The starting design is a 91-residue minibinder that lays two helices against the helices of its target, a chorismate mutase from Methanomicrobia.

Target sequence: MDLSAVREEIRKIDLKIAELIKARTDLAIHVYKAKKEQNFAIVDNKQVEDVLRRAEEFAIANGLNSDAMKRIFEILIEMNTDEQERFLREGIE

Starting design: GSSSSSSDELSELYAALAEIFEDMLDDALESAFAMLAKMFYDGSGDDDDIDAILEFLDEFLEILDELEDLFDELLKALKKDKDDDDKDDKD

Folding the sequences together gives this model.
Amino acid sequence: MDLSAVREEIRKIDLKIAELIKARTDLAIHVYKAKKEQNFAIVDNKQVEDVLRRAEEFAIANGLNSDAMKRIFEILIEMNTDEQERFLREGIE
Amino acid sequence: GSSSSSSDELSELYAALAEIFEDMLDDALESAFAMLAKMFYDGSGDDDDIDAILEFLDEFLEILDELEDLFDELLKALKKDKDDDDKDDKD
């Protein structure tokens, strides 16, 4: 496979990963509604710590940079939290 | 006590489903990143490596569509249960 063909296939993979990231961020509405029904706070620090720990452990087990994996998931968590805070600000039901 | 309402049970199920779904998405993203890293570590992915990543992502995206339908059904049930409680107030 030449370089141009490889770049095109990577572009397809990038788009599908972006779809997964969007789906993860779209969970924000479901998490927000669940927390609203139960009067829970938006940020669950214990869950955040668990997500980051699992991402680091997975990266180590698979020979990936664990600090980079942790930073990726910190961003994904921030994206989700930002959406939930927006829903709260806008009074989403 | 045995006084939990169906709305409370649905709300707890909805919250549990959202947490399970988030865990599944995190696992899928972690797996996708590992598959990409393996492909680059080998210099360039061959067609089998690229096809495996694409198949994994496509199959998982299909599961996500089904789970989104489940969320919609649970949310409709939760709203209907709350609306029935409000409308039954006869005083």

Nothing here was measured experimentally: all structures and binding effects are computational predictions.

The binder's first helix runs along a hydrophobic strip of the target that includes Ile10, Ile13, Ile17, Leu20 and Leu27, and also reaches target Phe58 and Phe73. Its second helix lies alongside, from the target's N-terminus to Glu37. Salt bridges tie the binder to target Lys16, Arg24, Glu37 and Arg54. Each mutant is built from, and compared with, the best design so far, called the parent sequence.

## Mutant 1

In the Ser11Asn/Leu25Trp/Phe71His/Leu75Gln mutant, predicted recognition of the target is far poorer than in the parent sequence. No reliable bound arrangement emerges, so we can reason only from the old contacts. Binder Leu25 nestles among target Ala23, Arg24 and Leu27, where tryptophan may be too bulky. Binder Phe71 and Leu75 also give way to more polar residues, while Ser11 is peripheral.

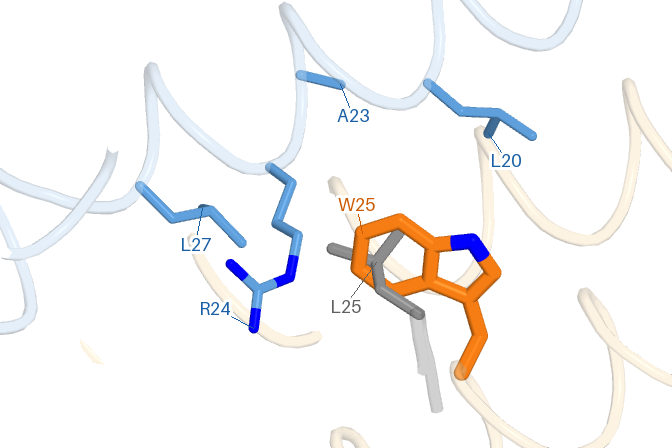
Leu25Trp beside target Leu20, Ala23, Arg24 and Leu27, with the old side chain gray, the new one orange and target residues blue. Throughout, dashed lines are the polar contacts of just the one model drawn; the text counts only contacts that most of the models share.

## Mutant 2

Here's the takeaway for Tyr14His/Leu75Val: predicted binding deteriorates sharply. Binder Tyr14 hydrogen-bonds to target His30 and rests against Lys33 and Ala34, and binder Leu75 also meets that lysine. Both replacements are shorter and may leave this patch uncovered, though the mutant's placement is too uncertain to tell.

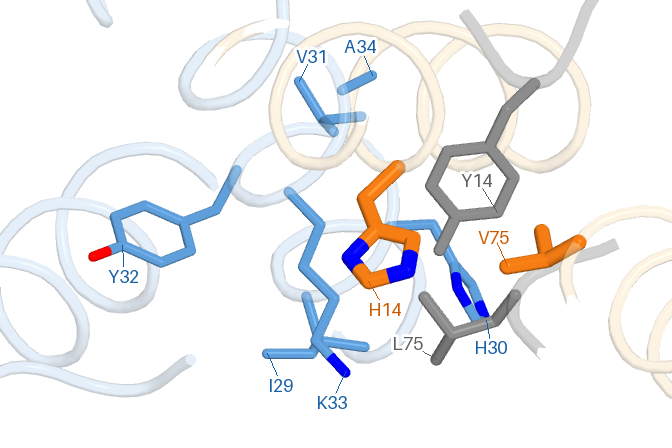
Tyr14His/Leu75Val laid onto the parent's pose, near target His30, Lys33 and Ala34.

## Mutant 3

Binding of the target after Asp26Gly/Ile53Asn is predicted to be much weaker, with no dependable docking. Glycine cannot keep the salt bridge from binder Asp26 to target Arg24, and it tends to destabilize helices. Asparagine puts a polar group where binder Ile53 touches the hydrophobic target Ile13.

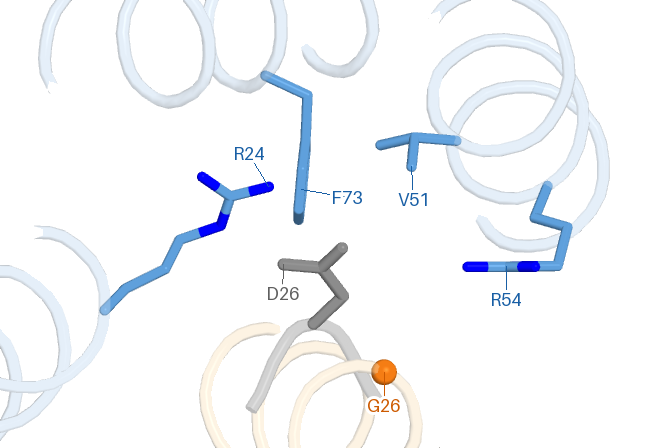
Asp26Gly laid onto the parent's pose, near target Arg24, Arg54 and Phe73.

## Mutant 4

The Ala34Leu/Ile53Leu mutant is expected to recognize the target far less well than the parent sequence. Both mutations preserve hydrophobicity, yet the complex becomes uncertain, which suggests that shape matters. Binder Ala34 may lie too close to target Phe58 to accommodate leucine, or binder position 53 may need isoleucine's branching against target Ile13.

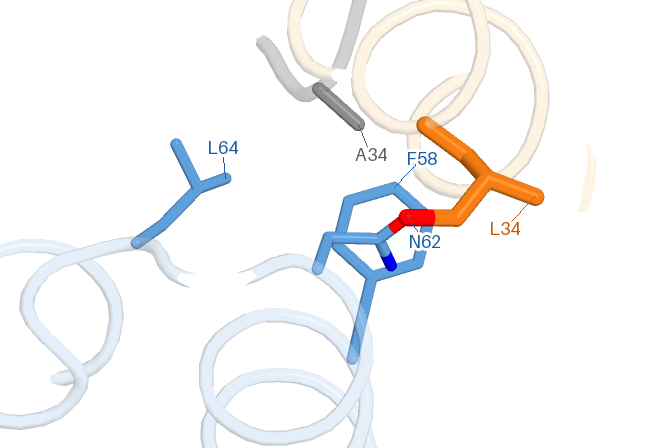
Ala34Leu with target Phe58, Asn62 and Leu64.

## Mutant 5

The takeaway for Leu25Gln/Asp26Ile/Asp47Ile/Leu61Asn is a steep fall in predicted binding. The model finds no convincing fit. Binder Leu25 and Leu61, which cover target Leu27 and Leu20 respectively, turn polar, and the charge that pairs with target Arg24 disappears from binder position 26. Binder Asp47 only grazes the target, making it a less likely cause.

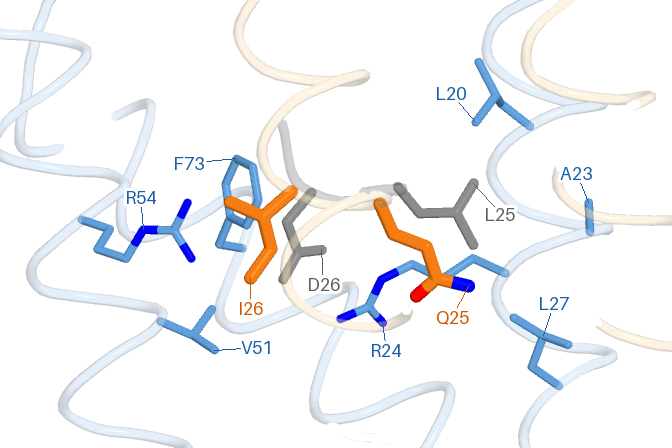
Leu25Gln/Asp26Ile with target Leu20, Arg24, Leu27 and Phe73.

## Mutant 6

After Glu30Asp/Glu68Asp, computed binding deteriorates greatly, and the binder has no well-defined position. Each mutation keeps the charge but removes a methylene group. At binder position 30, that leaves less nonpolar surface for target Phe58 and Phe73. At binder position 68, it may put the hydrogen bond to target His30 out of reach.

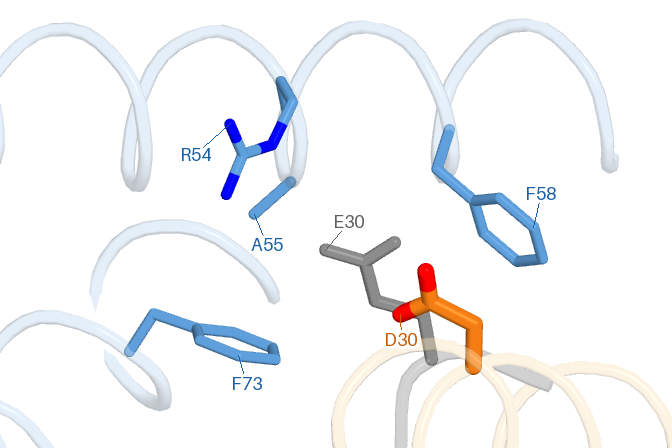
Glu30Asp laid onto the parent's pose, near target Arg54, Ala55, Phe58 and Phe73.

## Mutant 7

In the Leu29Val/Ala32Leu/Leu57Phe/Phe71His mutant, modelled recognition is far poorer than in the parent sequence. The binder's side chain shrinks beside target Leu20, while those facing target Ile17 and Lys16 grow, plausibly creating both gaps and crowding. Binder Phe71 also turns more polar next to target Leu27. Without a trustworthy structure, these effects cannot be separated.

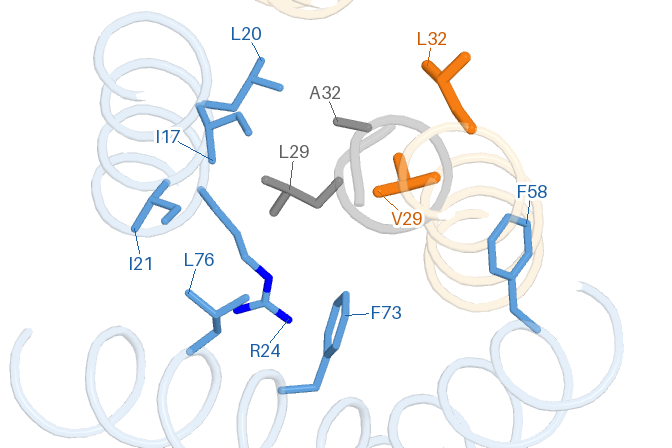
Leu29Val/Ala32Leu laid onto the parent's pose, near target Ile17, Leu20 and Phe73.

## Mutant 8

For Leu25Tyr/Asp26Ile/Leu54Ile/Leu78His, the upshot is much weaker predicted binding, with no settled complex. Binder position 25 again receives a large ring, and position 26 again loses its charge opposite target Arg24. Isoleucine may also fit differently where binder Leu54 lies among target Lys12, Ile13 and Lys16. Binder Leu78 has no consistent contact to lose.

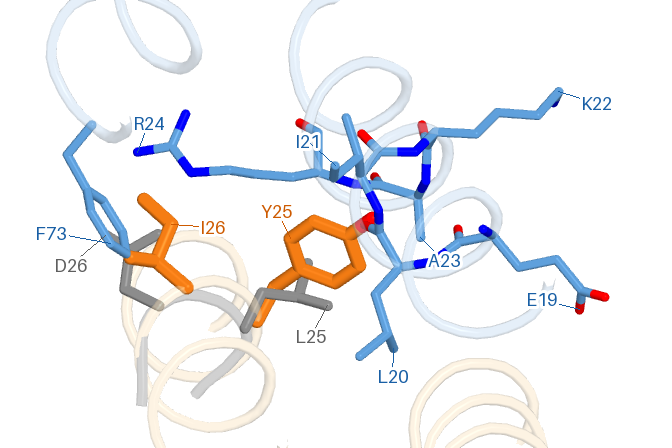
Leu25Tyr/Asp26Ile laid onto the parent's pose, near target Leu20, Ala23, Arg24 and Phe73.

## Mutant 9

Binding after Ile53Val/Leu54Gln is predicted to drop markedly, and the docking is unreliable. Both original binder residues cover target Ile13. Shortening one and making the other polar probably weakens that hydrophobic seal.

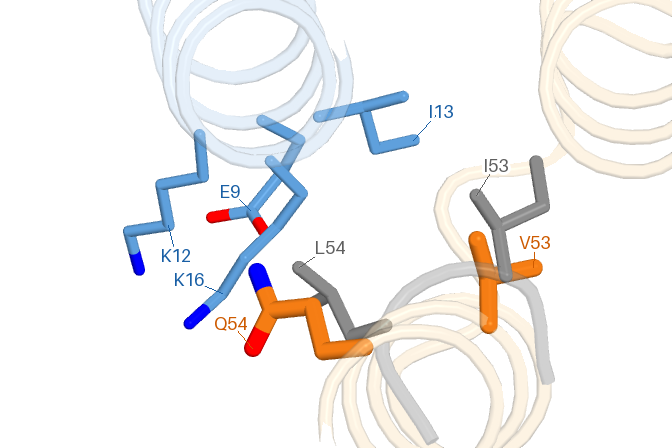
Ile53Val/Leu54Gln with target Glu9, Lys12, Ile13 and Lys16.

## Mutant 10

In the Asp58Gln/Phe71Thr mutant, expected recognition falls far below that of the parent sequence. Neutral glutamine cannot reproduce the salt bridge from binder Asp58 to target Lys16, and threonine offers much less surface than binder Phe71 to target Leu27 and His30. Either loss could explain why no credible complex forms.

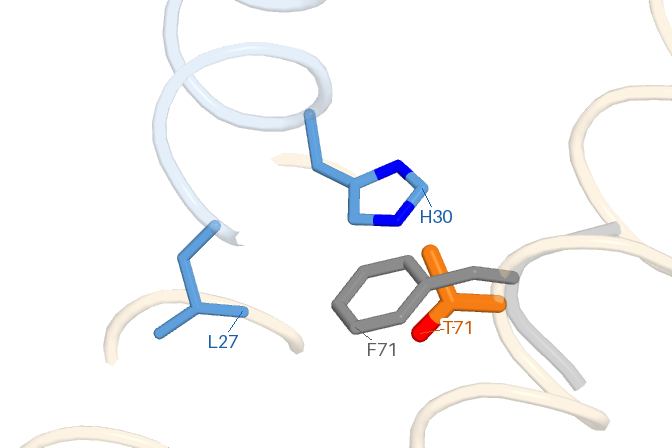
Phe71Thr laid onto the parent's pose, near target Leu27 and His30.

## Mutant 11

Here's the takeaway for Glu30Phe/Ser31Gln/Leu57Val/Leu75Phe: predicted binding improves. Binder Phe30 keeps the glutamate's contacts with target Phe58 and Phe73 and adds Arg54 and Ala55. A nonpolar ring plausibly suits this aromatic patch better than a carboxylate, which is costly to strip of water.

Binder Gln31 leans on target Phe58, which serine only brushed. Binder Val57 meets target Leu20 as well as Lys16, and binder Phe75 extends from target Lys33 to Glu37. Elsewhere, binder Leu29 reaches target Phe73 and binder Lys79 pairs with target Glu37, although binder Asp58 now sits near the like-charged target Glu19. No single mutation can take the credit, and all four enter the parent sequence.

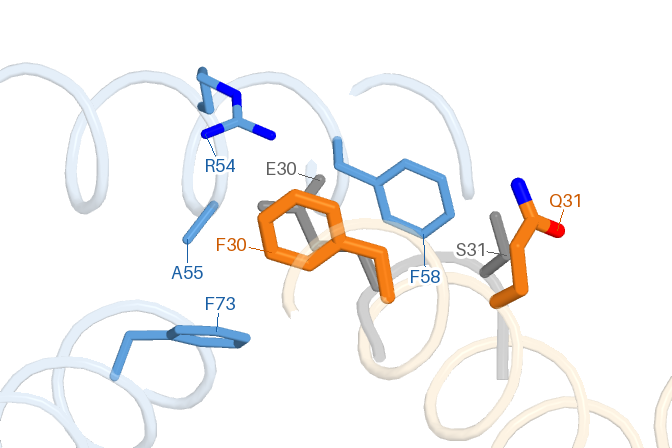
Glu30Phe/Ser31Gln with target Arg54, Ala55, Phe58 and Phe73.

## Mutant 12

Binding of the target after Phe21Asn/Phe60Val is predicted to improve. By this stage binder Phe21 only skims target Leu27, whereas the smaller asparagine sits against it. Binder Val60 gives up the phenylalanine's contact with target Leu20, but binder Leu25 now reaches that residue. Binder Glu22 gains a salt bridge to target Arg24, while binder Phe75 loses touch with target Glu37. Removing two bulky rings may let the helices settle more favorably. Both mutations are carried forward.

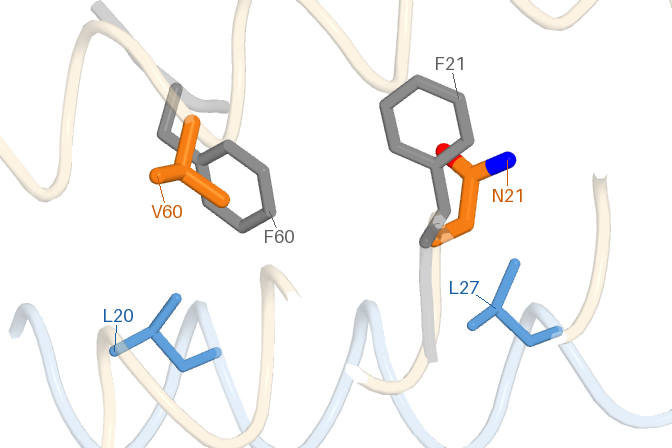
Phe21Asn/Phe60Val with target Leu20 and Leu27.

## Mutant 13

In the Leu29Phe/Leu36Gln/Phe75Arg/Leu78Trp mutant, predicted recognition is far poorer than in the parent sequence, and the binding mode is unresolved. A ring may crowd the space binder Leu29 fills among target Ile17, Leu20 and Phe73. Binder Gln36 would bring polarity to target Ile10 and Ile13, binder Arg75 a like charge to target Lys33, and binder Trp78 extra bulk beside target Glu37.

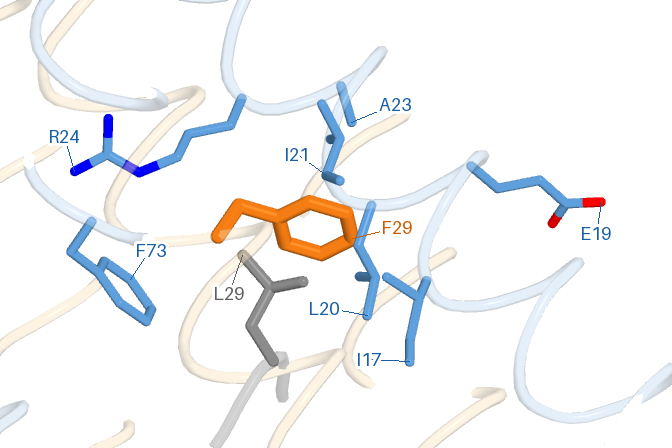
Leu29Phe laid onto the parent's pose, near target Ile17, Leu20 and Phe73.

## Mutant 14

The result for Leu25Glu/Asp27Gln is a large loss of computed binding. Glutamate would place a charge between target Leu20 and Leu27, where binder Leu25 provides hydrophobic cover. Glutamine removes the salt bridge from binder Asp27 to target Arg54. The mutant cannot be placed reliably, so either may be responsible.

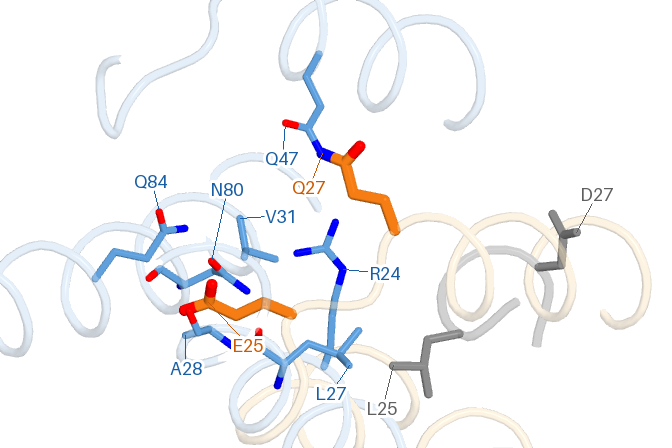
Leu25Glu/Asp27Gln laid onto the parent's pose, near target Arg24, Leu27 and Val31.

## Mutant 15

After Tyr14Ala/Leu29Ile/Met39Val/Lys79Gln, modelled binding deteriorates. Binder Ala14 loses the hydrogen bond to target His30 and retains only a faint touch on Ala34. Binder Ile29 lets go of target Ile17, binder Val39 of target Glu9, and binder Gln79 of the salt bridge to target Glu37. Binder Ala18 also parts from target His30. A new contact between binder Glu22 and target Leu27 apparently cannot offset these losses.

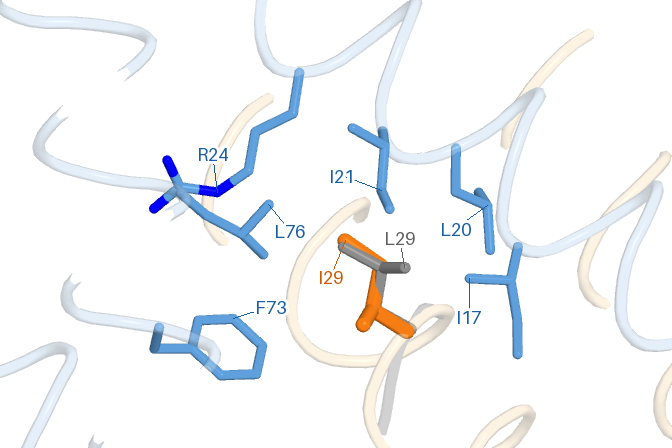
Leu29Ile with target Ile17, Leu20 and Phe73.

## Mutant 16

The Glu12Gln/Glu22Asp/Leu25Glu/Asp47Glu mutant is expected to recognize the target much more poorly than the parent sequence, with no clear docking. Binder positions 12 and 47 are marginal to the interface. Likelier causes are the charge at binder position 25 and the shortening of binder Glu22, which pairs with target Arg24 and hydrogen-bonds to Gln47.

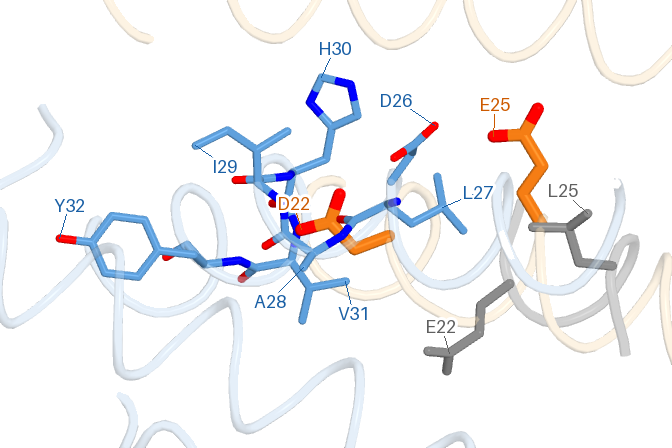
Leu25Glu/Glu22Asp laid onto the parent's pose, near target Leu27, His30 and Val31.

## Mutant 17

The takeaway for Tyr14Leu/Leu25Ser is that predicted binding deteriorates severely, leaving no believable complex. Leucine at binder position 14 cannot hydrogen-bond to target His30, and serine is small and polar for the space between target Leu20 and Leu27. Mutant 15 still docks without binder Tyr14, which casts suspicion on the loss of Leu25 without proving it.

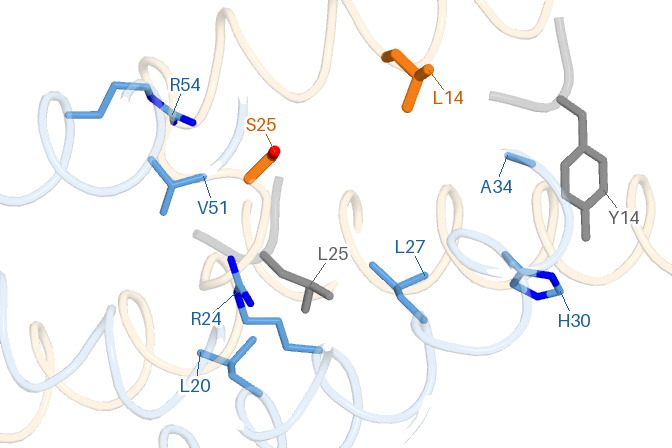
Tyr14Leu/Leu25Ser laid onto the parent's pose, near target Leu20, Leu27, His30 and Ala34.

## Mutant 18

Binding of the target after Phe30Leu/Leu78Phe is predicted to remain comparable. Binder Leu30 still meets target Ala55, Phe58 and Phe73, trading Arg54 for Met69, while binder Leu29 slips away from target Phe73. Binder Phe78 touches target Glu37 as leucine does. Position 30 therefore seems to need hydrophobic bulk more than a ring specifically. The parent sequence is retained.

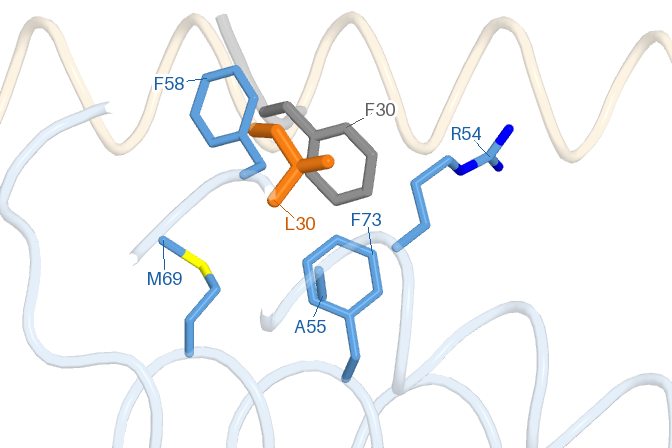
Phe30Leu with target Arg54, Ala55, Phe58, Met69 and Phe73.

## What the target wants

The best design is mutant 12, which differs from the start by Phe21Asn/Glu30Phe/Ser31Gln/Leu57Val/Phe60Val/Leu75Phe. Its predicted binding is far better than the starting design's, and its interface is modelled with confidence.

Final design: GSSSSSSDELSELYAALAEINEDMLDDALFQAFAMLAKMFYDGSGDDDDIDAILEFVDEVLEILDELEDLFDELFKALKKDKDDDDKDDKD

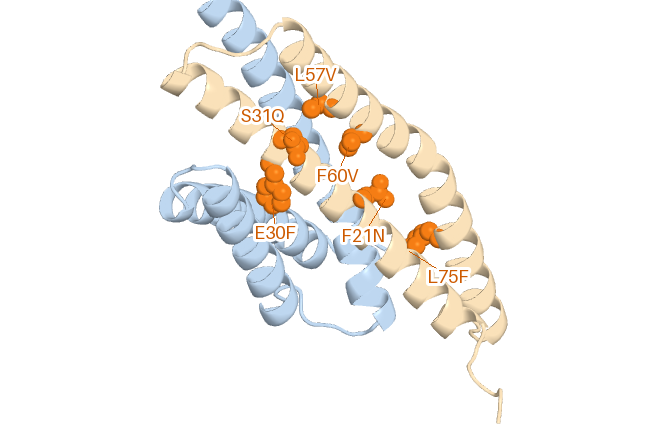
The whole final complex, with the target pale blue, the binder pale orange and side chains that differ from the start as orange spheres.

Every mutant combines mutations, so preferences at single positions are inferences. The predictions favor well-fitted hydrophobic side chains along the target's strip from Ile10 to Leu27, supplied by binder Leu25, Leu29, Phe33, Leu36, Leu54 and Leu61. They favor phenylalanine or leucine at binder position 30, against target Phe58 and Phe73, with a small alanine nearby at 34. Smaller residues are accommodated at binder positions 21, 57 and 60.

Around target His30 and Lys33, the favored binder has aromatic residues at 14, 71 and 75, with Tyr14 and Glu68 providing hydrogen bonds. Its charges complement the target's: Glu22 and Asp26 face target Arg24, Asp23 and Asp27 face target Arg54, Asp58 faces target Lys16, and Lys79 and Lys82 face target Glu37.

The predictions argue against removing those charges, shortening the hydrogen-bonding side chains, or putting polar groups on the hydrophobic strip. Above all, they favor keeping binder Leu25 and leaving Leu29, Ile53 and Phe71 alone: every mutant that replaces one of these, even with a similar side chain, is predicted to bind worse.